Client: How does a small protein hold on to a site where exposed strands and greasy side chains lie among charged ones? The target is a GNAT acetyltransferase domain-containing protein from Blastococcus, and the binder is a 65-residue minibinder.

Target: MPPCPRTLGPGPCTGAVRERSDGTGLSVVVEAGGELAGTAGLYLRPGRLGPEIGYTVAPWARGNGYAAETAHALAGWALGLGAPRVHLFVDVANTVSQVVARRAGFREEGVVRACLDQRDGSRTDAVLFGRLAGD

Starting binder: PEISGEPIEIRRNGRVLRLYVLPEPPYYYDPYNDDNVEFSKSPDGKIQRVKIGDKTYIQRKRKRQ

Modelled complex:
């Protein structure tokens, strides 16, 4: 009987990376005007880039600047608690989200090739955005 | 579960965004694959939902604020 994939060590469980949260950070639901406007999160990730910011706007709430405001607030909160930096990745083809990142106070730091997994199994390039205290 | 608790409030030029902290550990977002996050409303619009992975969070619509 082969070993259970979920009980094996790190090597055989490569598909779990996207679900591996160390249980640290936070997720929020965003409300505006009494309505659900979106979700966002601050994720503690292994590595040198600091916490990662993510956000999604509800379809009925798009075009109101909520993503930029939310990302700005979460990043500021993490930096205020002592995080040395925060970051996010945006697909190079997603110019709207890149504008959101800049409006949220992040600085473009470069392109990471083959960074983002897609549903079709391909990987796309991402712009890395970073923000430090004092930015 | 129903969204509850004291929110973090962001106030800008007459608008208030309320950020409700979820009780679960953060789910890894994939901003280029929206299938992991789904928004929906009840037919009467009074219940709004977001599904994040296998979990669904519910909010009853509130007036103003």
């Amino acid at each position: 009987m082969p070993p259970c994939p979920r009980t094996l060590g790190p090597g055989p469980c490569t598909g779990a990376v996207r679900e591996r949260s160390d249980g640290t950070g936070l997720s929020v639901v965003v409300e505006a005007g009494g309505e659900l406007a979106g979700t966002a999160g601050l994720y503690l990730r292994p590595g040198r880039l600091g916490p990662e910011i993510g956000y999604t706007v509800a379809p009925w709430a798009r075009g109101n600047g909520y993503a930029a405001e939310t990302a700005h607030a979460l990043a500021g909160w993490a930096l205020g608690l002592g995080a040395p930096r925060v970051h996010l990745f945006v697909d190079v083809a997603n110019t709207v989200s890149q504008v959101v990142a800049r409006r949220a106070g992040f600085r473009e730091e470069g392109v990471v090739r083959a960074c983002l997994d897609q549903r079709d199994g391909s990987r796309t390039d991402a712009v890395l955005f970073g923000r430090l205290a004092g930015d | 579960p129903e969204i509850s608790g004291e929110p973090i409030e962001i106030r800008r030029n007459g608008r208030v965004l309320r950020l409700y902290v979820l009780p679960e550990p953060p789910y890894y977002y994939d901003p280029y694959n929206d299938d992991n996050v789904e928004f929906s409303k009840s037919p009467d619009g009074k219940i709004q939902r977001v599904k994040i992975g296998d979990k669904t969070y519910i909010q009853r619509k509130r007036k103003r604020q």

Consultant: It has to pair backbone groups and cover nonpolar surface without stranding charges away from water. In the starting model, the binder's second strand pairs with the target strand bearing Val29 and Glu31, while its later strands lie over the target's Leu36. Every structure and every effect on binding here comes from computation, with nothing measured. Each mutant carries one change in the binder and is compared with the template, the best design so far.

Client: Binder Gln48 touches the target's Glu35 and Leu36 and hydrogen-bonds to the Leu36 backbone. What does p.Gln48Tyr do?

Consultant: The prediction is essentially unchanged. Tyrosine keeps both neighbors and reaches target Trp60, but gives up the hydrogen bond, so the effects may cancel.

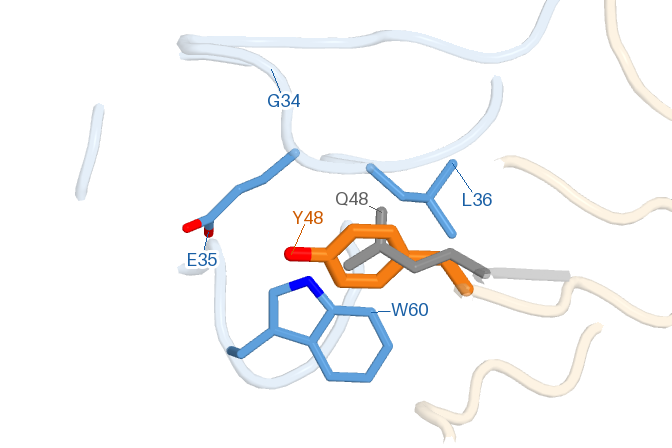
The p.Gln48Tyr change near target Glu35, Leu36 and Trp60, with the old side chain gray, the new one orange and target residues blue. Only one of the repeated predictions is pictured each time, with dashes for its possible hydrogen bonds; the text follows the consensus of the predictions, so the two can differ.

Client: Binder Gln59 lies against target Glu31 and hydrogen-bonds to it. How about p.Gln59Lys?

Consultant: It comes out level with the template. Lysine forms a salt bridge with Glu31, but with water competing for both charges, that may be worth no more than the original bond.

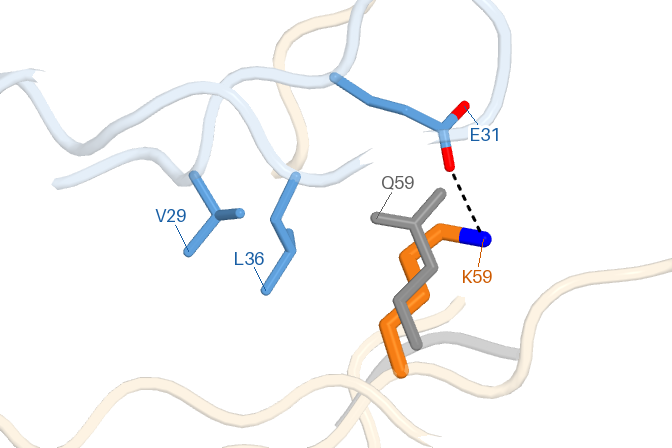
The p.Gln59Lys change beside target Val29, Glu31 and Leu36.

Client: Phe39, on the binder's third strand, nestles among target Leu36, Gly38, Thr39 and the stretch from Thr56 to Trp60. What happens with p.Phe39Asp?

Consultant: The calculation strongly disfavors it, and no reliable bound arrangement emerges. A short, charged side chain probably cannot fill this largely nonpolar pocket, and burying it would cost its hydration.

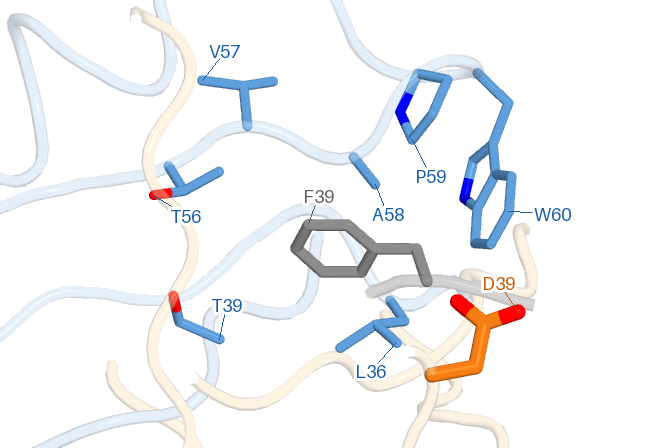
The p.Phe39Asp mutant laid onto the template's pose, near target Leu36, Thr39 and Thr56 through Trp60.

Client: Leu17, on the binder's second strand, rests against target Ala32, Tyr66 and Glu69. And p.Leu17Lys?

Consultant: That is a predicted loss. Lysine still meets Tyr66 and adds a salt bridge to Glu69, but leaves Ala32, while binder Arg15 loses its contact with Tyr66. The new ion pair apparently cannot repay the lost nonpolar cover.

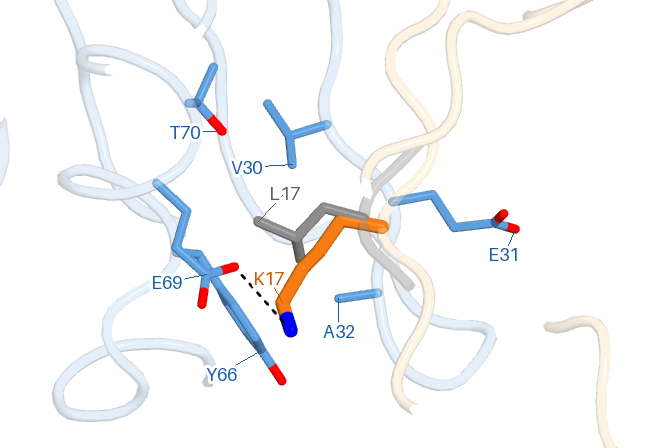
The p.Leu17Lys change among target Ala32, Tyr66 and Glu69.

Client: Binder Arg49 only grazes target Leu36. What about p.Arg49Ser?

Consultant: The calculation is indifferent. Serine is just as marginal a neighbor of Leu36, suggesting that this side chain contributes little to the interface.

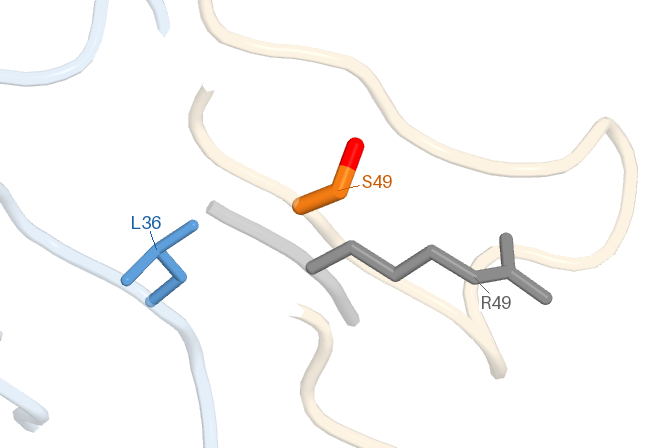
The p.Arg49Ser change near target Leu36.

Client: Pro25, in a binder loop, touches target Gly23. How does p.Pro25Phe fare?

Consultant: It is predicted to boost binding and becomes the template. The ring reaches target Gly25, Ser27 and Tyr43, and binder Arg62 and Arg64 pick up contacts with target Gly34. Glycine leaves the backbone exposed, so a broad ring can plausibly cover surface that proline cannot reach.

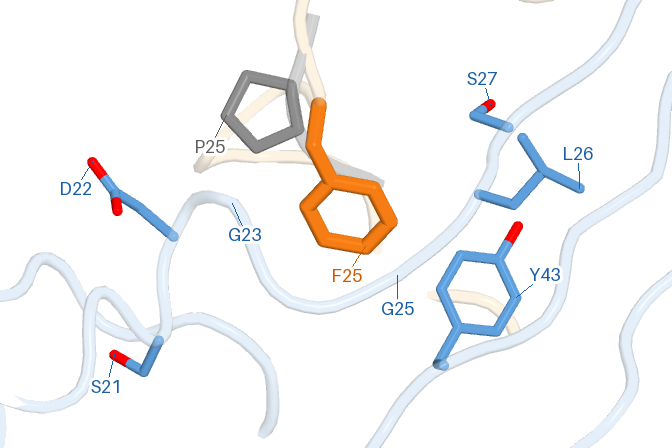
The p.Pro25Phe change near target Gly23, Gly25, Ser27 and Tyr43.

Client: Back at binder Phe39, in its pocket between target Leu36 and Trp60, what does p.Phe39Val give?

Consultant: A large predicted loss. Valine touches only Leu36, the binder shifts, and its Asp35 loses a salt bridge to target Arg119. Being nonpolar seems insufficient here without the size to fill the pocket.

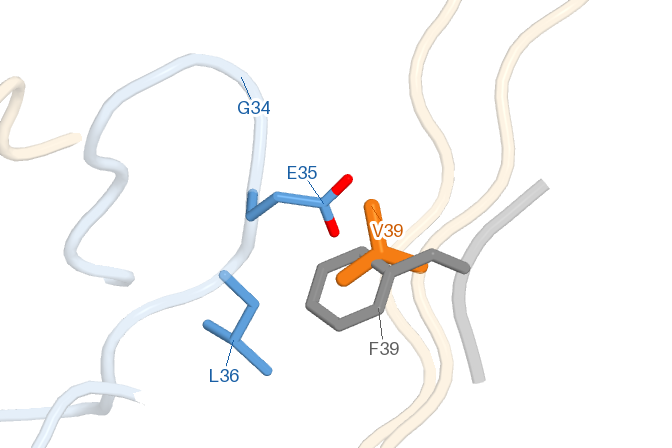
The p.Phe39Val change near target Gly34, Glu35 and Leu36, with the old binder laid onto the new pose.

Client: Binder Glu24 sits in a loop and has no consistent partner on the target. What of p.Glu24Asp?

Consultant: Predicted binding hardly moves. Aspartate keeps the charge and likewise finds no lasting partner, so the shortening probably matters little.

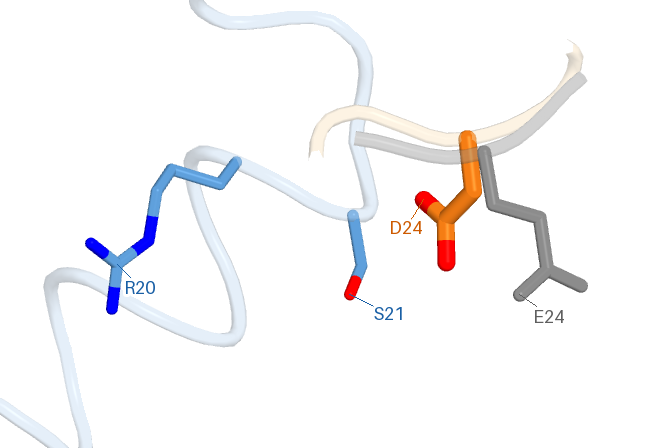
The p.Glu24Asp change near target Arg20 and Ser21.

Client: Binder Val16 just brushes target Glu31, Ala32 and Gly33. How does p.Val16Ile compare?

Consultant: Neither is favored over the other. Isoleucine remains at the fringe of the same residues and, being branched like valine, presumably suits the strand equally well.

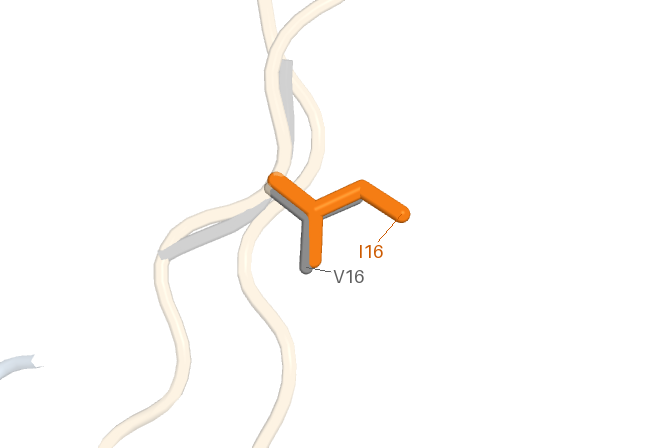
The p.Val16Ile change, with no target residue close enough to be drawn.

Client: Arg62, in the binder's tail, forms a salt bridge with target Glu31, touches Gly34 and shares a backbone hydrogen bond with it. What follows from p.Arg62Val?

Consultant: The two are about even in the prediction. The backbone bond survives, and although the salt bridge goes, binder Arg18 forms one with Glu31, which may compensate.

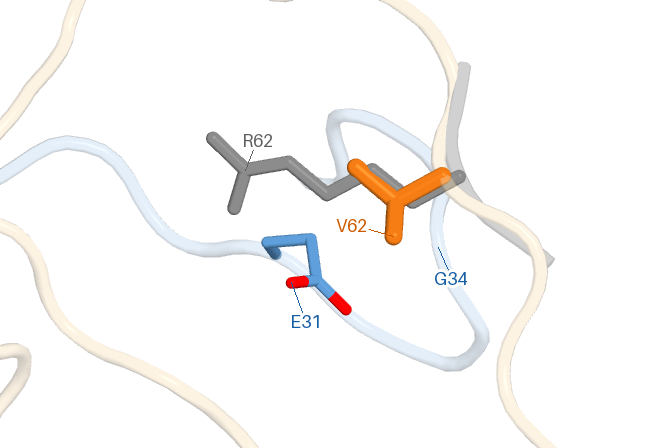
The p.Arg62Val change beside target Glu31 and Gly34.

Client: Binder Lys41 lies against target Trp60. And p.Lys41Met?

Consultant: It comes out behind in the prediction. Methionine still touches Trp60, while binder Arg64 loses a salt bridge to target Glu31. Lysine's positive charge may suit the aromatic ring and nearby target Glu35, though the contacts do not settle the cause.

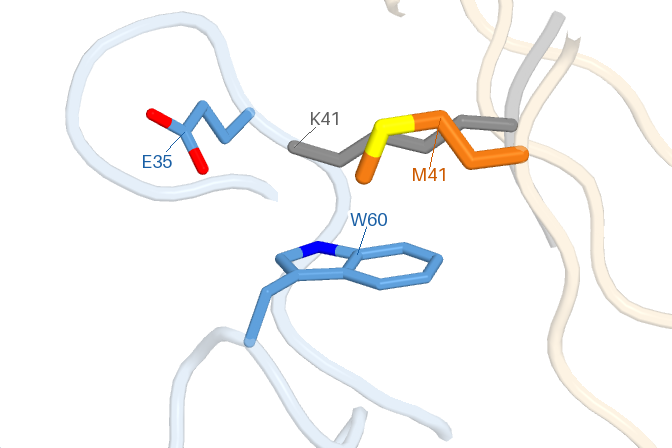
The p.Lys41Met change beside target Glu35 and Trp60.

Client: What about p.Val16Tyr, where the binder's valine skims target Glu31 through Gly33?

Consultant: This is computed to be unfavorable. Tyrosine gains no real contact, the binder shifts, and its Arg15 loses both a hydrogen bond to the target's Asn64 backbone and contact with Tyr66. Since isoleucine is tolerated, the bulkier ring may disturb how the strand sits.

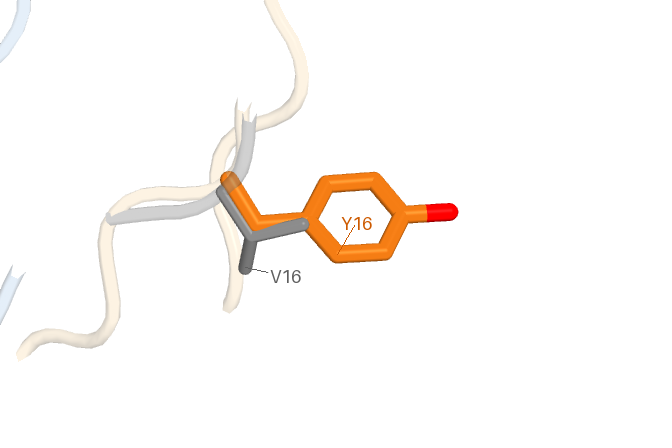
The p.Val16Tyr change, with no target residue near enough to appear.

Client: How does p.Phe39Met do in the target pocket that the binder's ring occupies, from Leu36 across to Trp60?

Consultant: It is predicted to diminish binding, though less than valine or aspartate. Methionine retains target Leu36, Gly38, Thr56, Ala58 and Trp60 but misses Thr39, Val57 and Pro59. A long, flexible chain seems to be only a partial substitute for a flat ring.

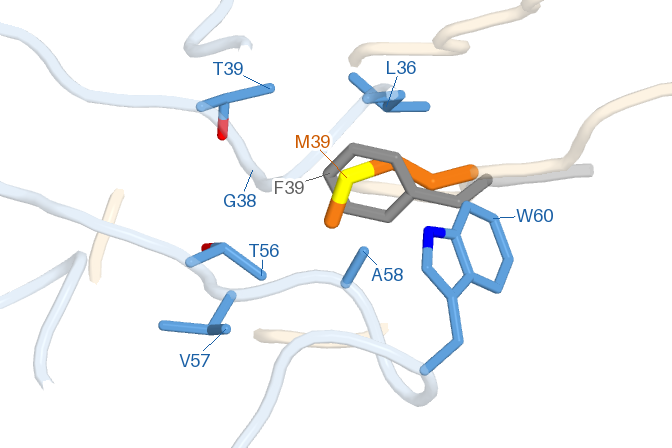
The p.Phe39Met change among target Leu36, Gly38, Thr56, Ala58 and Trp60.

Client: In the template, Arg12 on the binder's first strand hydrogen-bonds to target His72. What does p.Arg12Glu do?

Consultant: There is no appreciable predicted difference. The bond disappears and the new carboxylate sits near the like charge of target Glu69, so this position may be exposed enough for water to soften both effects.

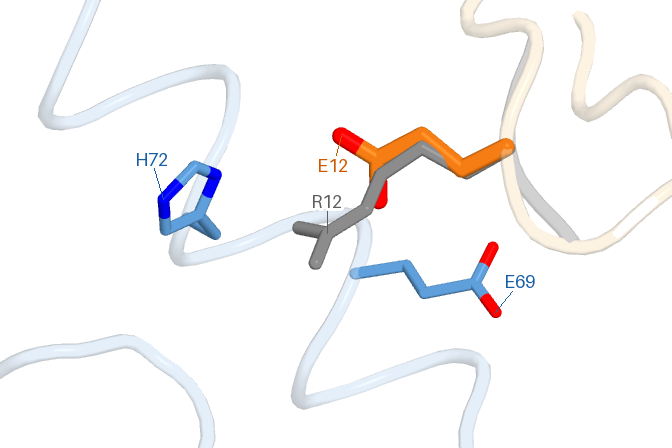
The p.Arg12Glu change near target Glu69 and His72.

Client: Binder Leu19 leans on target Val28 and Val30. What happens with p.Leu19Ala?

Consultant: The calculation disfavors it. Alanine reaches Val28 but not Val30, and the binder's tail also loses contacts. Trimming the side chain likely leaves a nonpolar gap beside the paired strands.

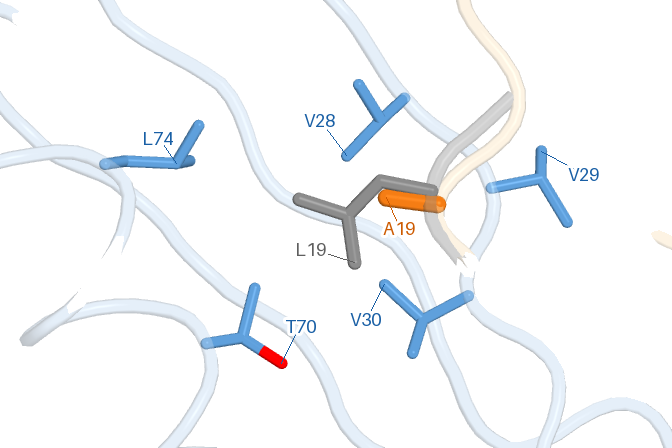
The p.Leu19Ala change near target Val28, Val30, Thr70 and Leu74.

Client: And p.Arg62Leu, replacing the binder arginine that pairs with target Glu31 and bonds through its backbone to Gly34?

Consultant: Here the prediction shows a loss. Leucine scarcely meets Gly34, the backbone bond is gone, and binder Arg64 lets go of target Glu31, Gly33 and Gly34. Valine also removes the charge, at no evident cost, so the loosened tail is the likelier cause.

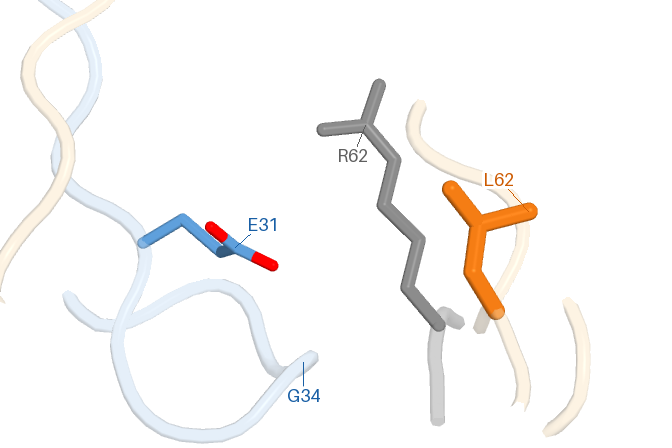
The p.Arg62Leu change beside target Glu31 and Gly34.

Client: What about p.Gln59Phe, at the glutamine on the binder's fifth strand that touches and hydrogen-bonds to target Glu31?

Consultant: The calculation favors it, so it joins Phe25 in the template. The ring spreads over target Glu31, Gly34, Glu35 and Leu36, while binder Arg18 and Tyr20 supply polar partners for Glu31. Given that lysine brings no gain, covering this turn seems more valuable than pairing with its charge.

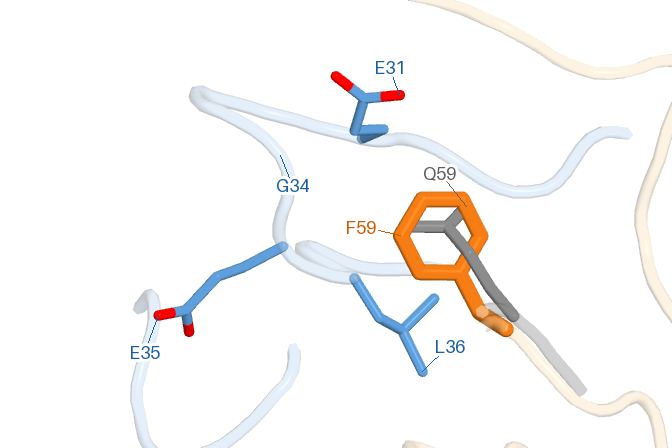
The p.Gln59Phe change against target Glu31, Gly34, Glu35 and Leu36.

Client: In this template, binder Phe39 still contacts target Leu36, Gly38 and Thr56 through Trp60. How does p.Phe39Arg fare?

Consultant: It falls far behind in the prediction. Arginine keeps only Leu36 from the pocket and forms a salt bridge with target Glu35. The binder shifts, and its Lys41 leaves target Trp60. Arginine has length, but its charge probably steers it out of the pocket.

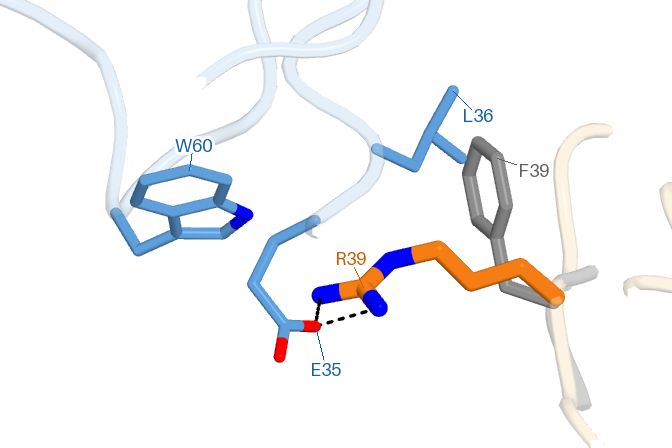
The p.Phe39Arg change near target Glu35, Leu36 and Trp60, with the old binder laid onto the new pose.

Client: Which design is best overall?

Consultant: The one carrying p.Pro25Phe and p.Gln59Phe. It comes out far ahead of the start in the prediction, with a confidently modelled interface.

Final binder: PEISGEPIEIRRNGRVLRLYVLPEFPYYYDPYNDDNVEFSKSPDGKIQRVKIGDKTYIFRKRKRQ

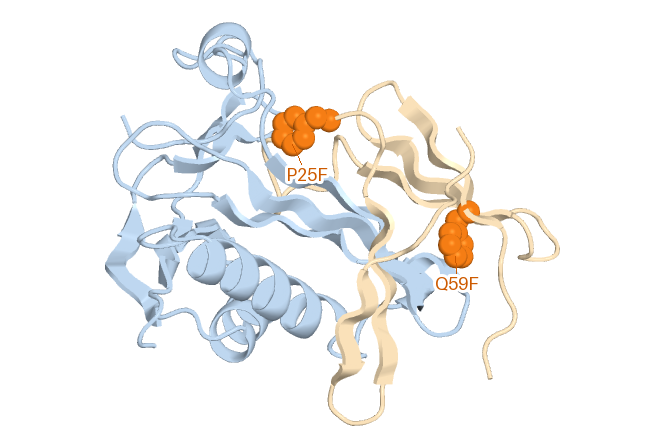
The whole final complex, with the target pale blue, the binder pale orange and the side chains that differ from the start as orange spheres.

Client: So what does this target want from a binder?

Consultant: The predictions favor nonpolar cover around paired strands. The binder backbone at Arg18, Tyr20 and Leu22 bonds to the target's at Glu31, Val29 and Ser27. Alongside, binder Leu17 and Leu19 supply sizable aliphatic side chains for the target's Ala32 and Tyr66 and its Val28 and Val30, respectively.

Binder Phe39 appears to be the anchor, since every replacement tried in the pocket between target Leu36 and Trp60 is disfavored. Phenylalanine is also preferred at binder position 25, by target Gly25 and Tyr43, and at 59, over the turn from target Glu31 to Leu36. The calculation further favors keeping binder Lys41 against target Trp60, and a tail that holds its backbone bond to target Gly34.

Binder positions 12, 24, 48 and 49 tolerate the changes tried. The things to avoid, on these predictions, are charge or a small side chain at 39, a shortened side chain at 19, a bulky ring at 16, leucine at 62, and trading nonpolar contact for a salt bridge, as at 17.